# Tuning a minibinder for a bacterial M15A peptidase domain

The starting design is a helical minibinder of 71 residues, and it has no well-defined position on its target, a bacterial Peptidase M15A C-terminal domain-containing protein. All structures and binding changes here are computational predictions, not observations.

Target: MGDLSRNFSKSEFACRCCGKTDIDPRLVDALQELRDLAGAPVRVTSGYRCPDHNRAVGGAKQSRHLLGHAADIVIKGLSVAGMYELAERVAAFRNGGIGVYPERGFIHVDIREGRTRWGHLDGKYVSLEEAMTTNGGDRNAAV

Starting binder: SRERRRMIRSLINDFEKALKTGDKEKANMYAGALAFELDQAEAAGSGSTRMERIARRLRRMIRYYRRLLAQ

In silico complex, binder last:
């Protein structure tokens, strides 16, 4: 039992530079739903990053709001496509942001207001659909 | 890093273009990508004065984008 939910604790999200955690409970609830759907461990590879060390320049207030609403994750045994399909079943992520990084093997999920989708492939940001397309080598095998 | 800064500048230009042309699908995609890249830059501890200026500009643009979507 974690201290935020059944499978998640504050330490998994804590900023590595200061240990501070400013995570919206709705993000934790959404991740717990995703964990339940997956039936497999969800590893948070990047969680909260505090902007405290950047505050000295006086411009960081809105970014803290955005940064507390996201996680980068890997689900054991699932491809990026599989993780994306499960994330779409969680209302908070379905209505929020999902980014896919097939070459790096993770997805980004967040609870932003407004459905936002993107992918990253070959050093470029592209549509999520493009990022999940099999590379042309396999598709060009037809004779 | 130089590559990350170049990526962010390119994304900013693309995002601005999408906003000016009312391309909501591209604006949506670039807003997501920009938010992710800014988070990565802060996580890496590469908070240069240039990156901070870029981040402030981006937060203003994202606020404008949200108003555009509310129409």
């Amino acid at each position: 039992m974690g201290d935020l939910s059944r499978n998640f604790s504050k330490s998994e999200f804590a900023c590595r530079c200061c240990g501070k955690t400013d995570i919206d409970p709705r993000l934790v609830d959404a991740l717990q739903e995703l964990r339940d759907l997956a039936g497999a461990p969800v590893r948070v590879t990047s969680g909260y990053r505090c902007p405290d060390h950047n505050r000295a320049v006086g411009g960081a207030k809105q970014s803290r709001h955005l940064l507390g609403h996201a996680a980068d994750i890997v689900i054991k045994g699932l491809s990026v496509a599989g993780m994306y399909e499960l994330a779409e079943r969680v209302a908070a992520f379905r209505n929020g942001g999902i980014g896919v990084y097939p070459e790096r093997g993770f997805i980004h999920v967040d609870i932003r207001e407004g459905r936002t989708r993107w992918g990253h492939l070959d050093g470029k940001y592209v549509s999520l659909e493009e990022a999940m397309t099999t590379n042309g080598g396999d598709r060009n095998a037809a004779v | 890093s130089r590559e990350r800064r170049r990526m962010i500048r390119s994304l900013i230009n693309d995002f601005e273009k999408a906003l000016k042309t009312g391309d909501k699908e591209k604006a949506n995609m670039y807003a997501g990508a920009l938010a992710f890249e800014l988070d990565q830059a802060e996580a890496a501890g590469s908070g240069s004065t240039r990156m901070e200026r870029i981040a402030r500009r981006l937060r203003r643009m994202i606020r404008y984008y949200r108003r555009l979507l509310a129409q």

Each mutant is built on the baseline, the best design so far, and compared with it. Mutations always refer to the binder.

## E37D and E42Q

In helix 2, E37 is shortened and E42 loses its charge; neither has a known partner. Is the predicted effect on affinity enhancing, neutral or detrimental?

Detrimental. The binder still finds no clear position, so contacts offer no explanation, and the starting design remains the baseline.

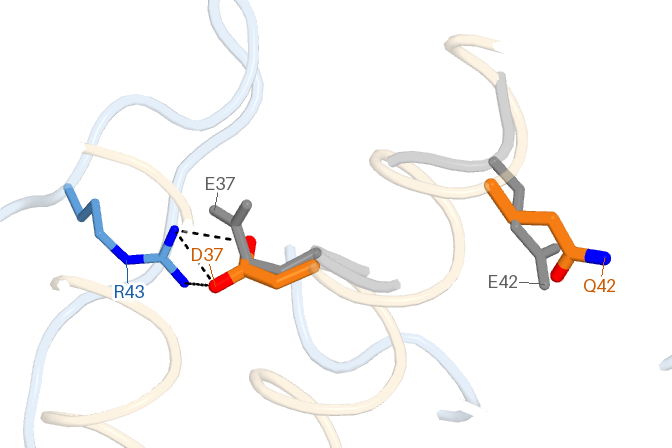
E37D and E42Q near target R43, with the old binder overlaid on the new pose; old side chains are gray, new ones orange and target residues blue. The close-ups each come from a single predicted structure, whose polar contacts are dashed; a bond that most other predictions lack is treated as absent in the text.

## E37V and R63Q

These mutations remove a negative charge from helix 2 and a positive one from helix 3. Would you expect a stronger or weaker binder?

Weaker, in the prediction. Placement stays uncertain, and both mutations are dropped.

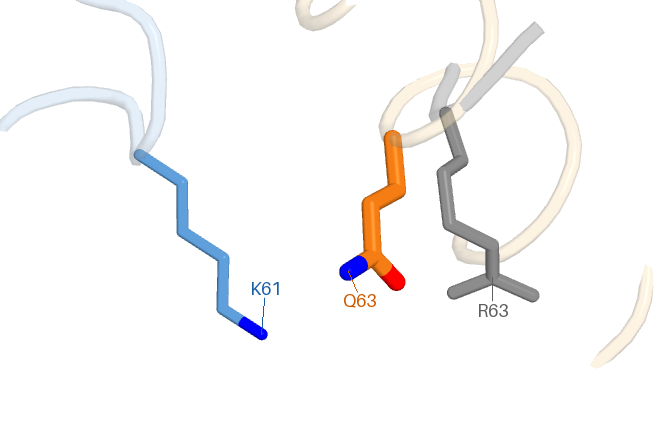
R63Q near target K61, with the old binder overlaid on the new pose.

## N28G and E37D

N28, also in helix 2, gives up its side chain, and E37 is again shortened. Would predicted binding suffer?

Yes, and the pair is discarded. Glycine may loosen the helix, but there is no reliable interface to inspect.

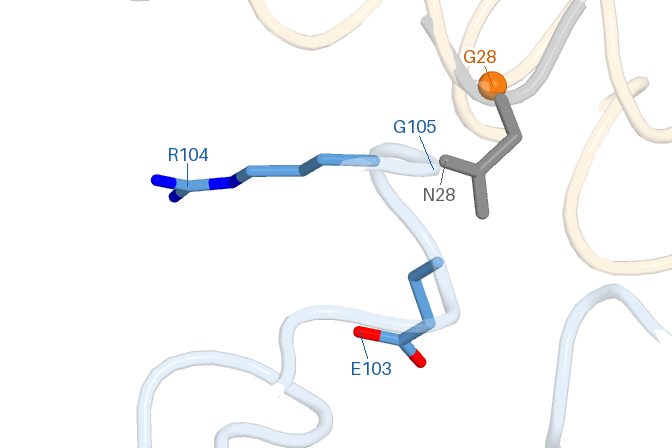
N28G near target E103, R104 and G105, with the old binder overlaid on the new pose.

## A33P

Proline replaces A33 in the middle of helix 2. What consequence does this have for modelled binding?

It becomes weaker, and the binder remains unplaced. Proline cannot donate a backbone hydrogen bond and probably disrupts the helix. A33 stays.

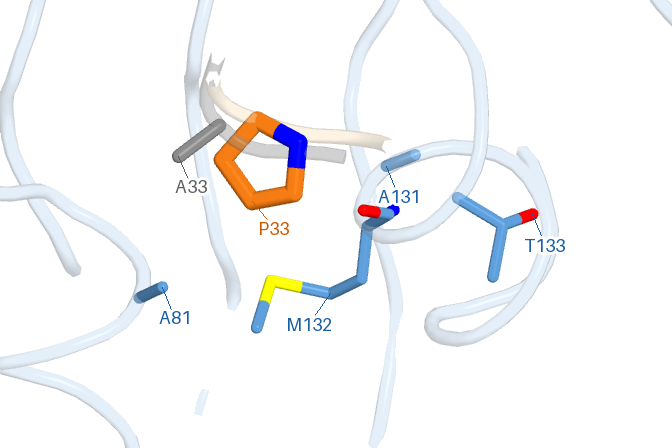
A33P near target A81, A131, M132 and T133, with the old binder overlaid on the new pose.

## F36I and E52V

Branched hydrophobic side chains replace F36 in helix 2 and E52 in helix 3. Is this mutant predicted to improve on the baseline?

No, it is a step backward and is set aside. Without a settled pose, the cause is unclear.

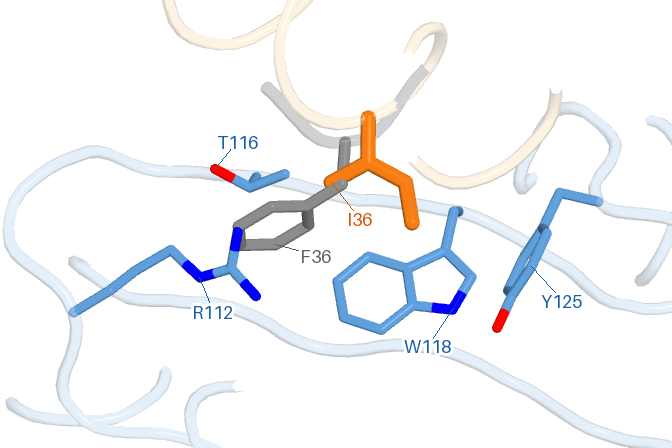
F36I near target R112, T116, W118 and Y125, with the old binder overlaid on the new pose.

## G32A and F36D

Helix 2 gains a methyl group at G32 and trades the F36 ring for an acid. Is this predicted to be a poorer binder?

Yes. No definite interface appears, and neither mutation is kept.

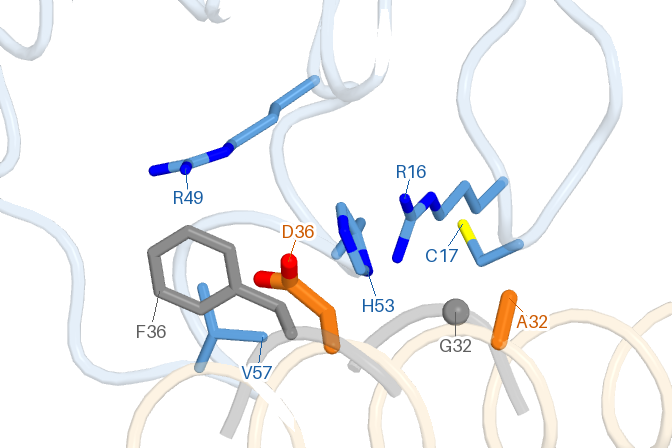
G32A and F36D near target R16, C17, R49, H53 and V57, with the old binder overlaid on the new pose.

## F36D

Now the same acid is introduced alone. Would you classify its predicted effect as enhancing, neutral or detrimental?

Detrimental, again with no clear pose. F36D is thus unfavorable even without G32A, perhaps because it removes a large hydrophobic surface. F36 stays.

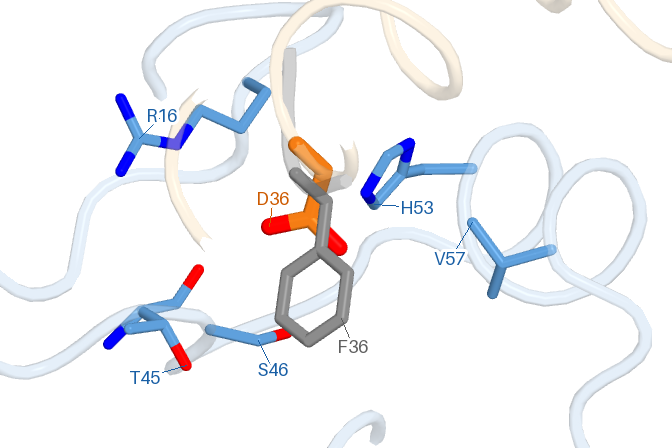
F36D near target R16, T45, S46, H53 and V57, with the old binder overlaid on the new pose.

## A35D

An acid replaces the neighboring A35, which has no established contacts. Should the modelled binding be stronger or weaker?

Far stronger. The binder now takes a well-defined position, with D35 forming salt bridges to target R64 and R112. Pairing with these arginines probably anchors helix 2. This mutant becomes the baseline.

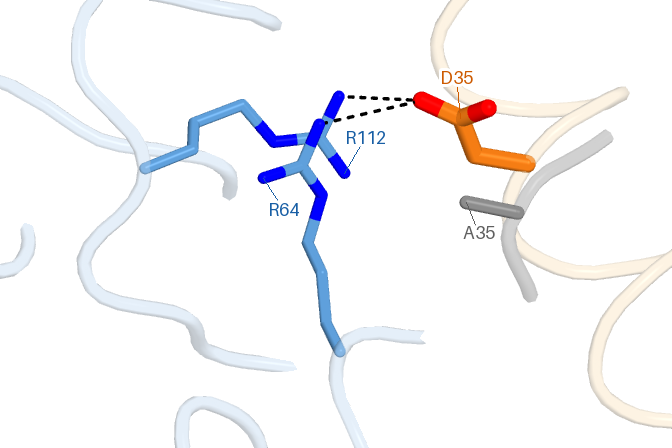
A35D with target R64 and R112.

## F36Y and S46E

F36 rests against target Y101, F106 and H108, while S46 lies in a loop without lasting target contacts. If they become tyrosine and glutamate, would predicted binding suffer?

No, it improves, and both are carried forward. Y36 keeps those partners, adds packing against target D72 and W118, and hydrogen-bonds to D72. E46 finds no partner. A ring with a polar tip seems to suit this aromatic patch with its acidic edge, although the two mutations are not tested separately.

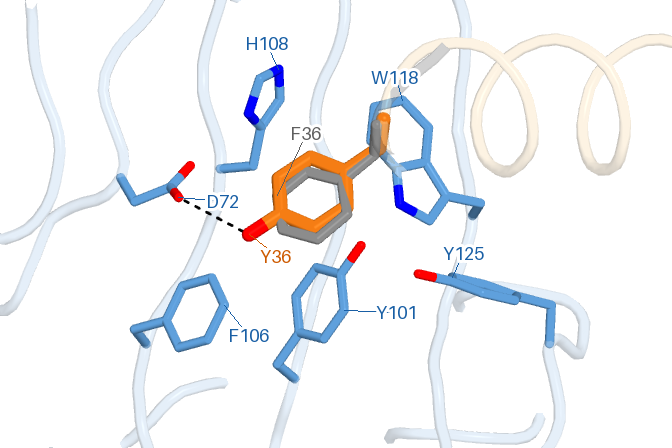
F36Y with target D72, Y101, F106, H108, W118 and Y125.

## I62K

The binder's I62, in helix 3, makes no regular contact with the target. What does lysine here do to predicted binding?

It strengthens it, and K62 joins the baseline despite finding no partner itself. Elsewhere, binder M51 and A55 settle against target V57 and G58 respectively, and binder R59 hydrogen-bonds to the G58 backbone. Binder D39 loses a hydrogen bond to target H65. The benefit may be indirect, through a shift of helix 3.

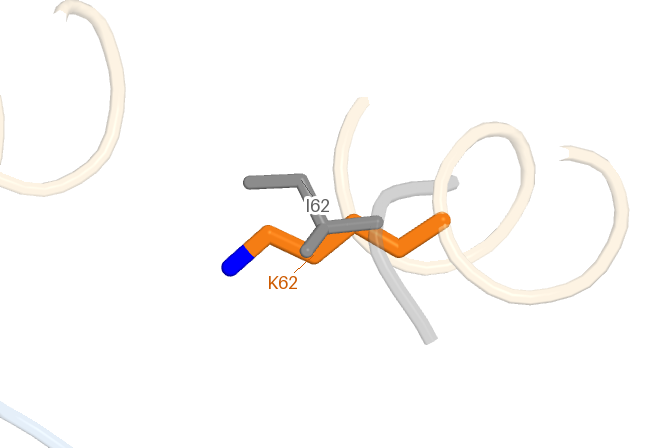
I62K, with no target residue near enough to be drawn.

## R59E

This mutation reverses the charge of R59, the helix 3 residue bonded to the backbone of target G58. Is it a predicted improvement?

No, it is roughly equal, so the baseline stands. E59 has no steady partner, the M51 and A55 contacts disappear, and D35 loses its salt bridge to target R64. These interactions appear dispensable.

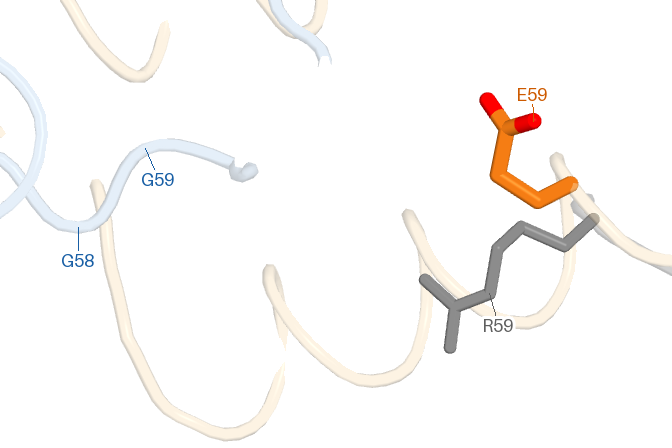
R59E with target G58 and G59.

## N28S

N28 hydrogen-bonds to the backbone of target R115 and R117 and lies against T116. Is the serine mutant expected to bind more poorly?

Yes, so N28 stays. S28 retains only the R117 bond, and binder A55 and R59 lose touch with target G58. Serine is probably too short to span both backbone sites.

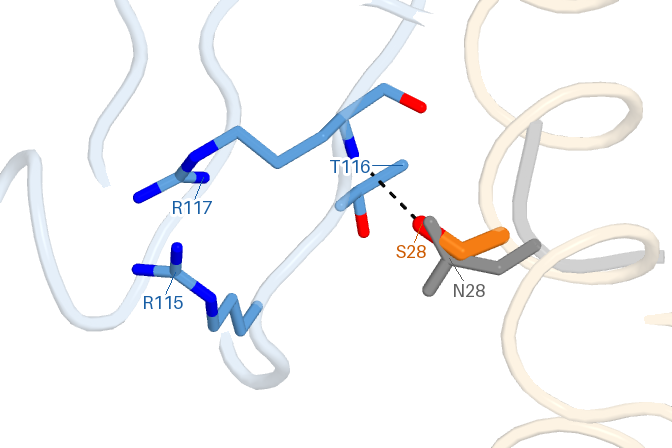
N28S with target R115, T116 and R117.

## Y36S and L38G

Y36 bonds to target D72 and sits against Y101, F106 and H108, while L38 grazes target V57 and A60. Is shrinking both predicted to be enhancing, neutral or detrimental?

Strongly detrimental, and the pair is rejected. The binder loses its defined position. Removing the ring likely empties the aromatic patch, and glycine may weaken helix 2; their shares cannot be separated.

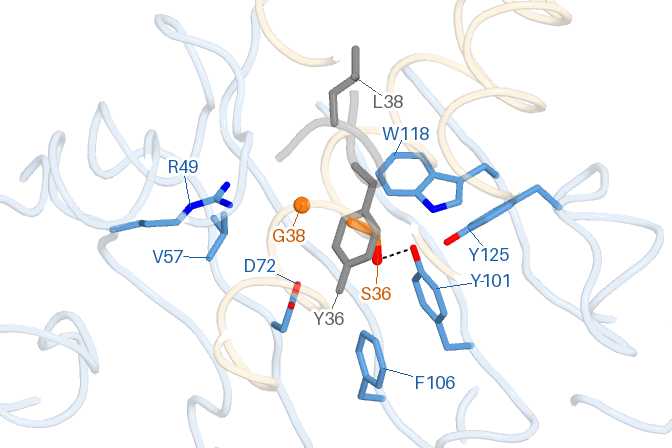
Y36S and L38G with target R49, V57, D72, Y101, F106, W118 and Y125.

## A33W

A33 sits against target Y125. With tryptophan here, would you predict a stronger or weaker binder?

Much weaker, and the pose becomes uncertain. A space that suits a methyl group probably cannot hold an indole ring. Alanine is retained.

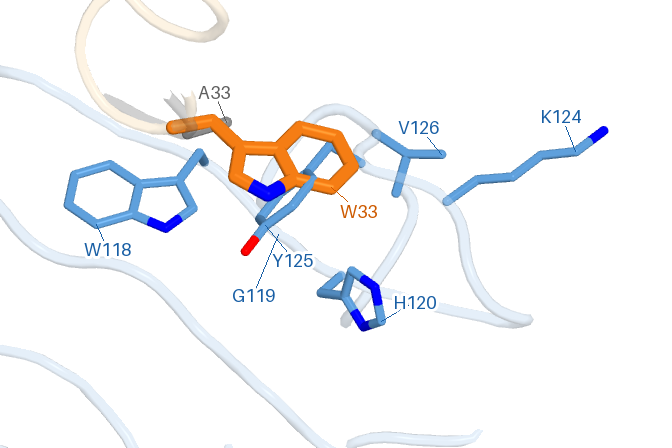
A33W, overlaid on the earlier design's pose, with target W118, H120, Y125 and V126.

## M29W

M29, in helix 2, nestles against target W118, V126 and S127. Would tryptophan make modelled binding suffer?

Yes, severely, so M29 stays. W29 touches the same three residues, which leaves the loss unexplained by contacts. A rigid ring may fit less comfortably than flexible methionine.

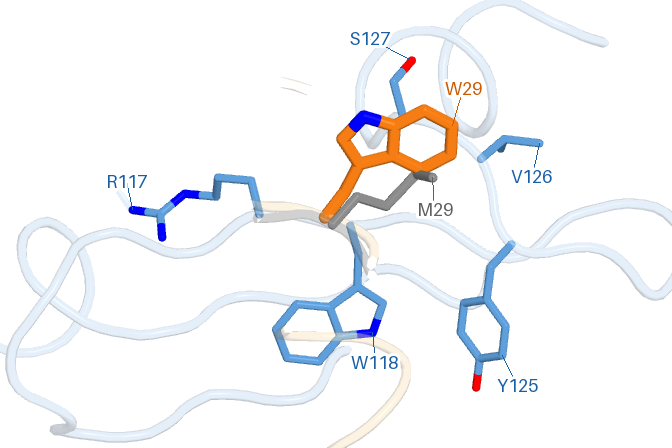
M29W with target R117, W118, Y125, V126 and S127.

## A31V and R59E

Valine replaces A31, a helix 2 residue with no lasting target contact, and R59, bonded to target G58, again becomes glutamate. What is the predicted consequence?

Binding becomes stronger, and both enter the baseline. V31 brushes target T116, and E59 brushes target Q62. Binder E52 now lies against target G58, while the M51 and A55 contacts are lost. Since R59E alone is neutral, the gain likely comes from valine or the combination, though such light contacts hardly explain it.

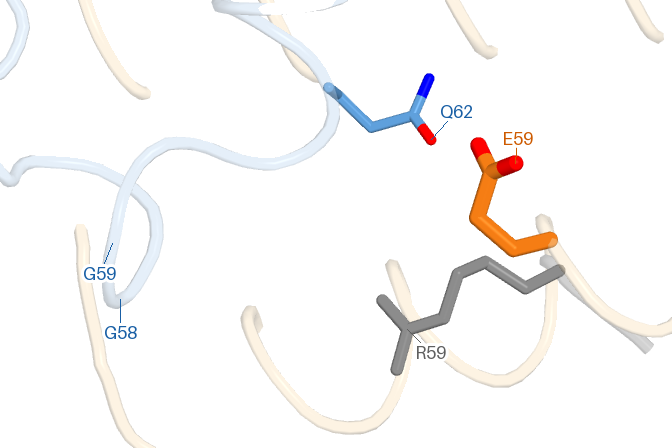
R59E with target G58, G59 and Q62.

## N28D and E59Q

N28, with its two bonds to the target backbone, becomes an acid, while E59, lightly touching target Q62, becomes an amide. Is this predicted to improve on the baseline?

No, it is a large step backward and is dropped. D28 only skims target R115, T116 and R117, without either hydrogen bond. Q59 grazes target A60 and Q62, and binder E52 gains contact with target V57. Aspartate cannot donate hydrogen bonds to backbone carbonyls, a plausible cause, though E59Q may contribute.

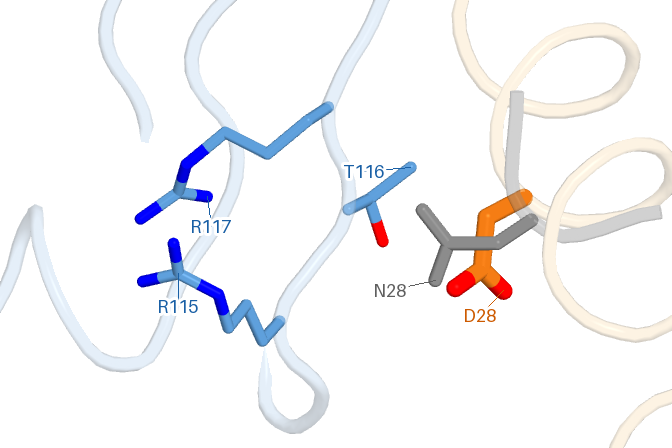
N28D with target R115, T116 and R117.

## D39A

D39, in helix 2, forms a salt bridge with target R49. Is the alanine mutant a poorer binder in the prediction?

No, it is about equivalent, and the baseline keeps D39. A39 loses the bridge and just reaches target L66, suggesting that this charge pair adds little.

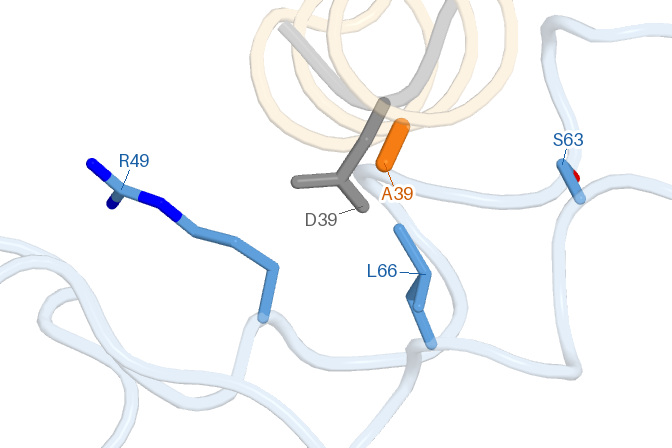
D39A with target R49, S63 and L66.

## The final design

The best design combines A31V, A35D, F36Y, S46E, R59E and I62K. It has a well-defined modelled interface and is predicted to bind far better than the start.

Final binder: SRERRRMIRSLINDFEKALKTGDKEKANMYVGALDYELDQAEAAGEGSTRMERIARRLERMKRYYRRLLAQ

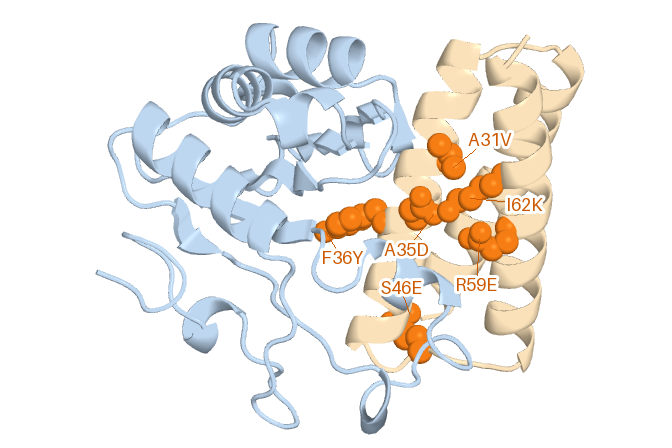
The final complex, with the target pale blue, the binder pale orange and side chains that differ from the start as orange spheres.

## What this target wants

The predictions favor an interface carried by binder helix 2. Position 35 wants an acid: in the final design, D35 pairs with target R112 and hydrogen-bonds to target Q62. Position 36 suits tyrosine, which lies against target Y101, F106 and H108 and bonds to D72. Position 28 prefers asparagine, which reaches the backbone of target R115 and R117.

Flexible methionine suits position 29, beside target W118, and small alanine suits position 33, against target Y125. Binder M7, L11 and E37 also surround Y125, while binder E42 bonds to target S63. Positions 39 and 59 appear tolerant, and lysine at 62 seems to help indirectly.

The predictions argue against tryptophan at 29 or 33, proline at 33, serine or aspartate at 28, and loss of the ring at 36.